Redesigning a minibinder against a cyanobacterial DOMON-like protein

The target was a DOMON-like domain-containing protein from Cyanophyceae.

Target sequence: MRSHTFSLQPFKPVNIDLQITGEVARENHILTVHYILKGDLNKIELPPTEKNPNRKDGLWETTCFEFFLGRHYSSHYWEFNLSPGGDWNVYRFEDYRKTMELENSVHSLPFNVLRDSNALFLGLELDLHELDTTVNENFDISITTVIKQKDGDISYWAVEHCGKEADFHLRDSFLFYV

Starting minibinder: SKKEILKEIVKVFVNHFAEQGLVDKEKAEKKVEEMTEEELKSLLKAFSRNPNVKINAEYFIKKYGIQ

Folding the sequences together gives this model.
């Protein structure tokens, strides 16, 4: 089993008190990702819990938890988008921002969200067999989050920012080997 | 540290149990502070797999003697 804990940093300083931490772990073909968002949650645009969560495009336009999963020996990767309300999407890429397509092999992506006034937990368990992967294949992972404040400000959070602009797709930022 | 991050994750669940009136917040948080990394990982796995807050709280209470 490989396990990593993380603490995300905003690309630019933010004027609210927020902390984004968590864990990413793999055991065999099961990948787990857990996020904790703590702080001034009443200042954050948090999509409400959806009665019927669904696949949606453009989830990053508001608060959105994300992770990127790259095949270790390849430029191929996936982007996972997880709305606090339950909506989701999975995109696949052949190379840095190239050949973006919906990953149609994923038909549902359930995850648990627990929230109160001070903290939000988001937990996902992914069976890597649902992707076209092999048992012995290894991955590089990046953990990121988009935060939209109620005043309209948007901040981009990652373990490490590798570019002159906020850019979650830069492969050098996929720091967690699993 | 990894242990402290795991404690923070488990505390989110424990605080939610307390807000629902299912555990004493101070007693439950003290117990979490005393846990090993292995105990924390085990709890997180159990809590994350079951969406029922009451069942998770009962498991926590019974296993660690809270209340």
């Amino acid at each position: 089993m490989r396990s990593h804990t993380f603490s995300l940093q905003p690309f630019k300083p933010v004027n609210i008190d927020l902390q984004i931490t968590g864990e990413v772990a793999r055991e065999n073909h099961i990948l787990t990702v857990h996020y904790i968002l703590k702080g001034d949650l009443n200042k954050i645009e948090l999509p409400p819990t959806e009665k019927n969560p669904n696949r949606k495009d453009g989830l990053w336009e508001t608060t959105c938890f994300e992770f990127f999963l790259g095949r270790h020996y390849s430029s191929h990767y996936w982007e996972f988008n997880l709305s606090p309300g339950g909506d989701w999407n999975v995109y696949r890429f052949e190379d840095y921002r190239k050949t973006m397509e919906l990953e149609n092999s994923v038909h549902s992506l359930p995850f648990n969200v627990l929230r109160d006034s001070n903290a939000l937990f988001l937990g996902l368990e992914l069976d890597l067999h649902e992707l076209d992967t092999t048992v012995n294949e290894n991955f590089d992972i990046s953990i990121t989050t988009v935060i939209k404040q109620k005043d309209g400000d948007i901040s981009y959070w990652a373990v490490e920012h590798c570019g002159k602009e906020a850019d979650f797709h830069l492969r050098d930022s996929f720091l967690f080997y699993v | 540290s990894k242990k402290e991050i795991l404690k923070e994750i488990v505390k989110v669940f424990v605080n939610h149990f307390a807000e629902q009136g299912l555990v004493d917040k101070e007693k439950a948080e003290k117990k979490v502070e005393e846990m090993t990394e292995e105990e924390l990982k085990s709890l997180l796995k159990a809590f994350s797999r079951n969406p029922n807050v009451k069942i998770n709280a009962e498991y926590f209470i019974k296993k660690y003697g809270i209340q």

All structures and binding effects described here came from computer prediction, not from laboratory experiments.

The first round paired Phe13Leu and Asn15Lys in the binder's first helix, whose contacts were unknown because the start could not be placed reliably on the target. Predicted affinity held about level. The variant had no dependable pose either, and the start remained the working design.

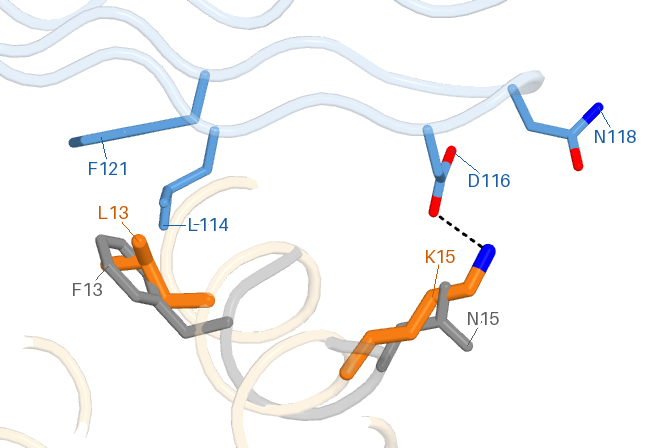
Phe13Leu and Asn15Lys with target Leu114, Asp116 and Phe121; old side chains are gray, new ones orange and target residues blue. The close-ups each come from a single predicted structure, whose polar contacts are dashed; the text follows the consensus of the predictions, so the two can differ.

Next came Met35Phe, at a binder loop position with no known partner. The modelled interaction was essentially unchanged. The pose stayed uncertain, and the swap was dropped.

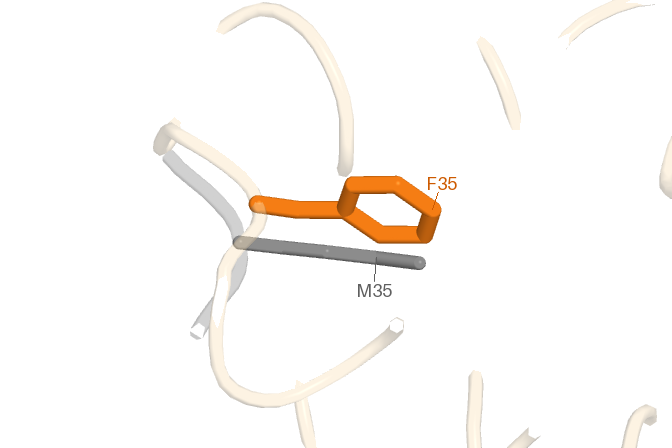
Met35Phe, with no target residue close enough to draw.

Round three combined Glu8Phe and Val12Tyr in the first helix with Arg49His in the third, again without established contacts. Predicted affinity fell. With no trustworthy pose to explain why, the start was retained.

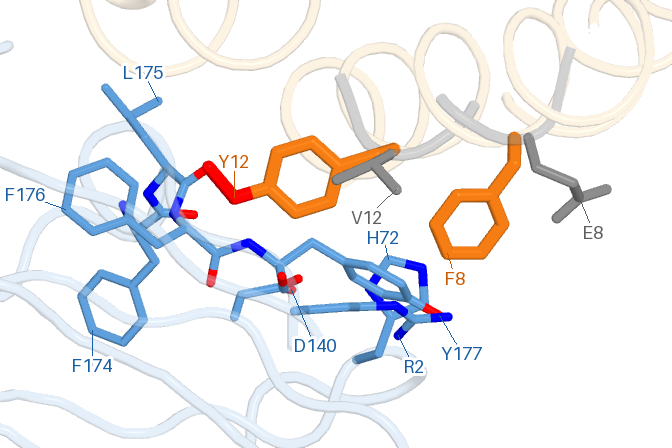
Val12Tyr and Glu8Phe, the old binder overlaid on the new pose, with target residues including His72, Phe174 and Phe176.

Glu19Leu replaced a first-helix acid whose surroundings were equally uncertain. The modelled interaction got stronger, and this became the working design. A credible pose emerged, with Leu19 resting against target Asp116. Since leucine is no natural partner for aspartate, the benefit probably came from removing a negative charge near another.

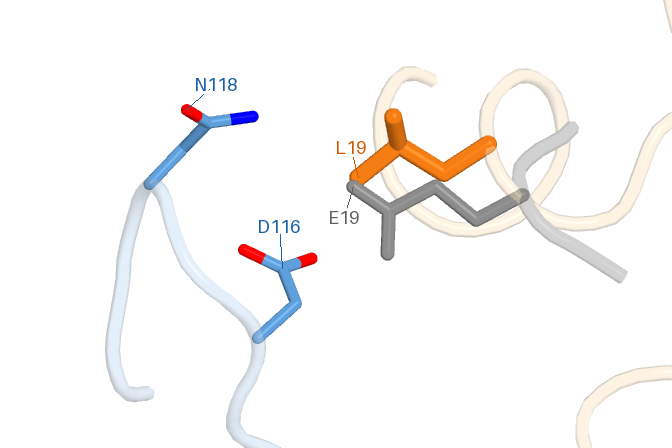
Glu19Leu with target Asp116 and Asn118.

Round five tried Val12Ile, Lys25Glu and Pro51Leu. Val12 had packed against target Ile36 and Ala119, Lys25 in the second helix had no lasting partner, and the loop residue Pro51 grazed target Asn112. Predicted affinity fell sharply, and the set was rejected. The pose became unreliable again, leaving no contacts to show which swap was responsible.

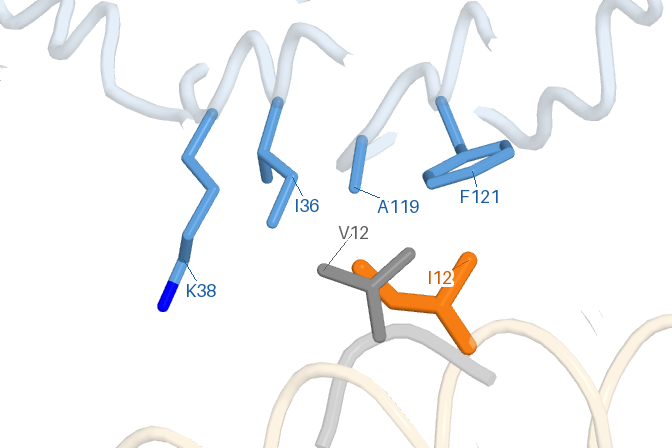
Val12Ile with target Ile36, Lys38, Ala119 and Phe121.

Val12Ile returned in round six alongside Lys2Arg and Glu34Asp. Lys2 had hydrogen-bonded to the backbone of target Ser3 and leaned on Thr5, Val12 still met target Ile36 and Ala119, and Glu34 had no steady contact. The modelled interaction strengthened, and all three were kept. In a shifted pose, Arg2 lay against target Ser3 and Thr5 and formed a salt bridge with Glu23, while Ile12 met target Ala119 and Phe121. Asp34 remained unengaged. The binder's Ile9 moved onto target His34, and Asn15 took over from His16 in hydrogen-bonding to target Asp116, which Leu19 left. Arginine's reach and isoleucine's extra nonpolar bulk may both have helped.

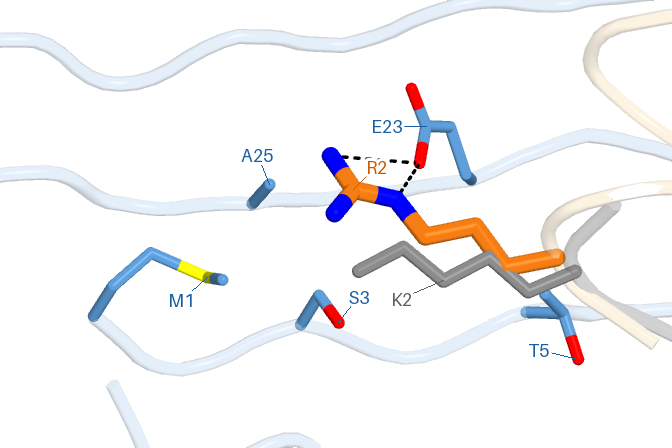
Lys2Arg, the old binder overlaid on the new pose, with target Ser3, Thr5 and Glu23.

Ser48Gln lengthened a third-helix residue that only brushed target Asn112. Predicted affinity hardly moved, so Ser48 stayed. Gln48 had gained packing with target Asn112 and Phe121 and a backbone hydrogen bond to Asn112, but Arg2 slipped off target Thr5. Perhaps the gains and losses cancelled.

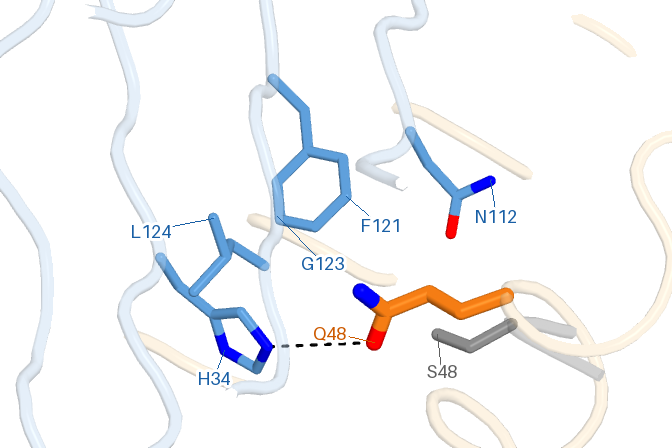
Ser48Gln with target His34, Asn112 and Phe121.

Round eight brought together Asn15Lys and Pro51Leu. Asn15 was hydrogen-bonded to target Asp116, and Pro51 by now had no steady contact. Predicted affinity rose, and both entered the working design. Lys15 packed against target Asp116 and made a salt bridge with it, Leu51 settled on target Asn112, and Ser48 gained a backbone hydrogen bond to that asparagine. Charge pairing and better packing were both plausible causes. Each swap had appeared earlier in a discarded set, so the surrounding sequence seemed to matter.

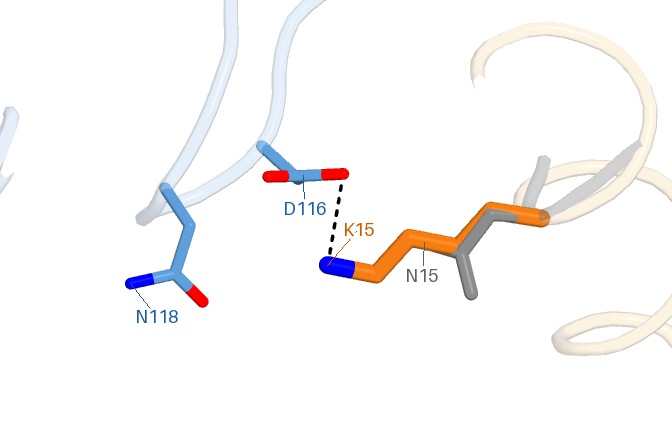
Asn15Lys with target Asp116 and Asn118.

Ser1Thr, Arg2His and Phe13Tyr followed. Ser1 skimmed target Thr5, Arg2 held its salt bridge to target Glu23, and Phe13 sat against target Leu114 and Phe121. The modelled interaction became much weaker, and none was adopted. No reliable pose survived. Histidine is short and mostly uncharged, and tyrosine would bring a hydroxyl to a hydrophobic patch, so either could have done harm.

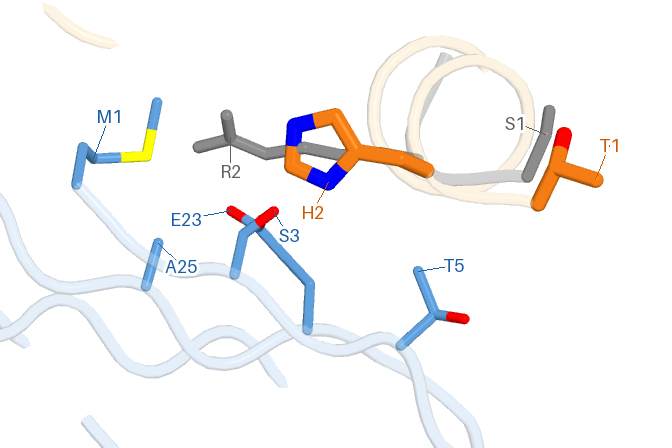
Arg2His and Ser1Thr, the variant overlaid on the earlier pose, with target Ser3, Thr5 and Glu23.

Round ten combined Arg2His with Leu6Ser and Lys41Pro. Arg2 lay along target Ser3, Thr5 and Glu23, while Leu6 and Lys41 lightly touched target Glu23 and Met1, respectively. Predicted affinity dropped steeply, leaving the working design as it was. His2 hydrogen-bonded to target Ser3 and Glu23, but the salt bridge was gone. Ser6 still grazed target Glu23, and Pro41 had no partner. Besides the lost charge, a proline in the third helix and the removal of a leucine from the first may have unsettled the fold.

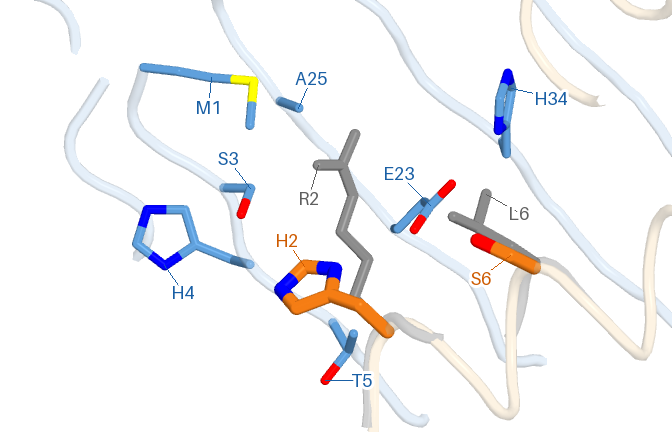
Arg2His and Leu6Ser with target Ser3, His4, Thr5 and Glu23.

In round eleven the swaps were Ile12Val and Ser48Ile. Ile12 had packed on target Ala119 and Phe121, and Ser48 had its backbone bond to target Asn112. The modelled interaction weakened greatly, and both were discarded. Val12 met target Leu114 instead, while Ile48 reached target Phe121 but lost the hydrogen bond. Valine may have underfilled its site, or the branched isoleucine may have displaced the third helix in a way glutamine had not.

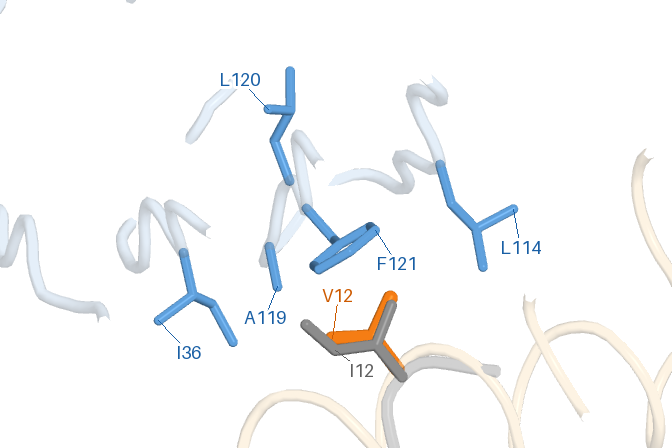
Ile12Val with target Ile36, Leu114, Ala119 and Phe121.

Ile5Phe and Leu6Gln altered neighbours in the first helix. Ile5 rested on target Thr5, Gly22 and Glu23, and Leu6 was just within reach of that glutamate. Predicted affinity fell, and the pair was set aside. Phe5 traded target Thr5 for Thr21 and Ile36, while Gln6 remained marginal. Further away, Ile12 left target Ala119 for Ile36, and Ser48 lost its backbone bond. The larger ring may have nudged the binder out of position, though Leu6Gln could also have contributed.

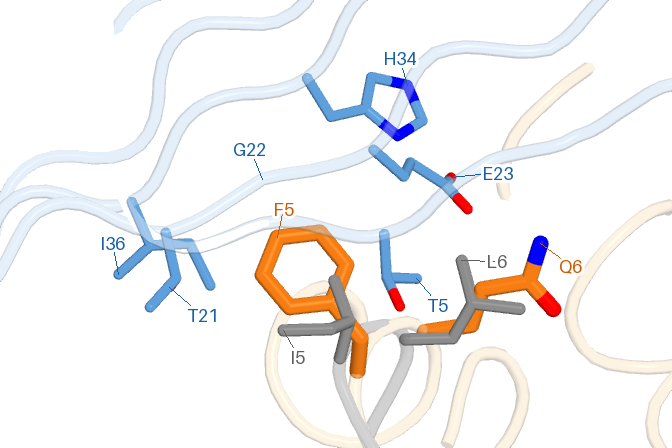
Ile5Phe and Leu6Gln with target Thr21, Gly22, Glu23 and Ile36.

Round thirteen made Leu19Lys, Ala46Gln and Val53Asn, in the first helix, the third helix and a loop, none then in steady contact with the target. The modelled interaction grew stronger, and all three were carried forward. Lys19 just reached target Asp116, and the other two stayed clear. Elsewhere Arg49 formed a salt bridge with target Glu125 and Leu51 gained target Leu114, although Ile5, Ile12 and Lys15 lost some packing. A positive charge near Asp116 would fit the earlier gain from removing Glu19, but the swaps were not tested separately.

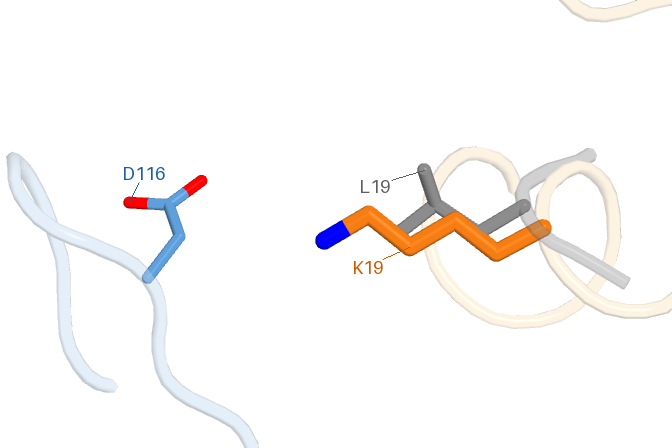
Leu19Lys, the old binder overlaid on the new pose, with target Asp116.

Ala57Ile enlarged a fourth-helix residue that had no persistent target contact. Predicted affinity rose, and the swap was kept. Ile57 had no such contact either, so the interface did not explain the gain; better packing within the binder was one possibility.

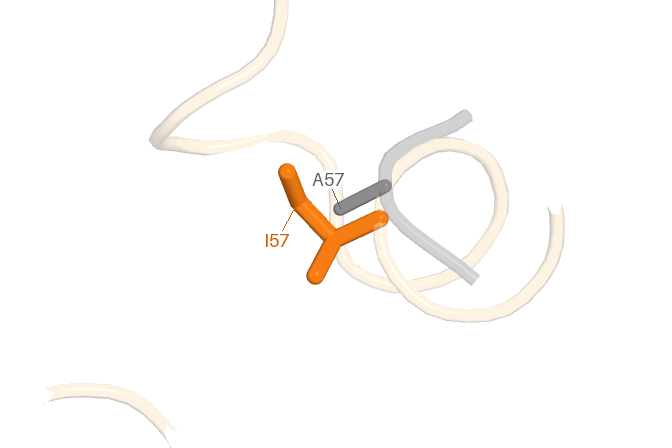
Ala57Ile, with no target residue near enough to show.

Round fifteen applied Arg2Gln and Lys15Asn, at residues salt-bridged to target Glu23 and Asp116, respectively. The modelled interaction was far weaker, and the working design stood. Gln2 kept only target Thr5, Asn15 made a hydrogen bond to target Asp116, and Glu8 and Ile9 lost their packing on target Ile36 and His34, respectively. Neutral amides apparently could not replace the charged pairs, though the share of each was unknown.

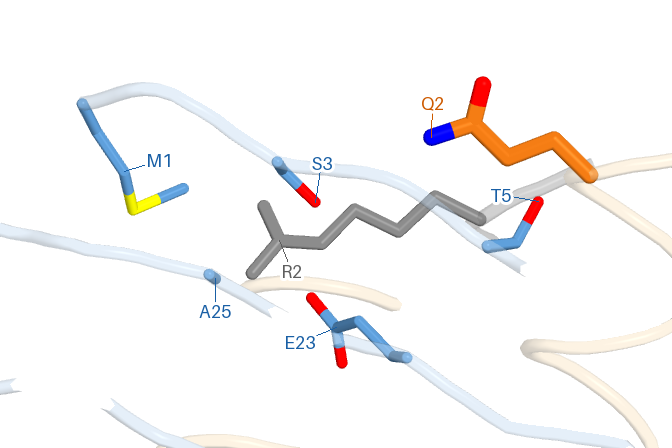
Arg2Gln with target Ser3, Thr5 and Glu23.

The best design came from round fourteen, with a confidently modelled interface and far higher predicted affinity than the start. It carried Lys2Arg, Val12Ile, Asn15Lys, Glu19Lys, Glu34Asp, Ala46Gln, Pro51Leu, Val53Asn and Ala57Ile.

Final minibinder: SRKEILKEIVKIFVKHFAKQGLVDKEKAEKKVEDMTEEELKSLLKQFSRNLNNKINIEYFIKKYGIQ

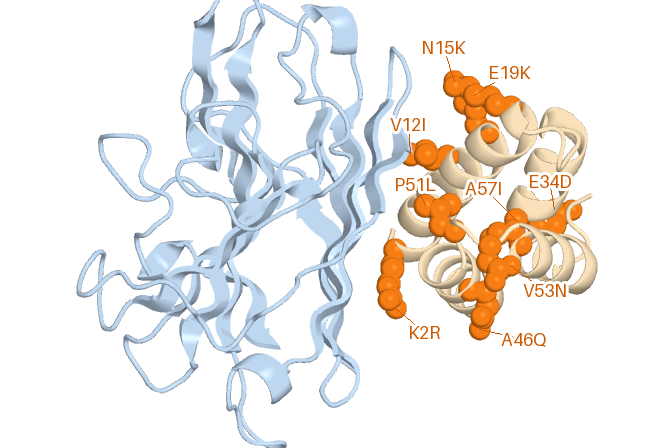
The final complex, with the target pale blue, the binder pale orange and side chains that differ from the start as orange spheres.

The predictions favored a helix laying hydrophobic side chains across the target's strands: Ile5 on target Gly22 and Glu23, Ile9 on target His34, Ile36 and Phe121, and Ile12 and Phe13 on target Leu114 and Phe121. The binder's His16, Leu44 and Leu51 extended this packing, and Ser48 made a backbone bond to target Asn112. Around that core they favored complementary charges, with Arg2, Lys15 and Arg49 facing target Glu23, Asp116 and Glu125, and Glu8 facing target Lys38. Away from the interface, they preferred isoleucine to alanine at binder position 57.

They disfavored an acid at binder position 19. On less certain evidence from combined swaps, they also argued against losing the positive charges at 2 and 15, and against phenylalanine at 5, valine at 12, tyrosine at 13, proline at 41 and isoleucine at 48.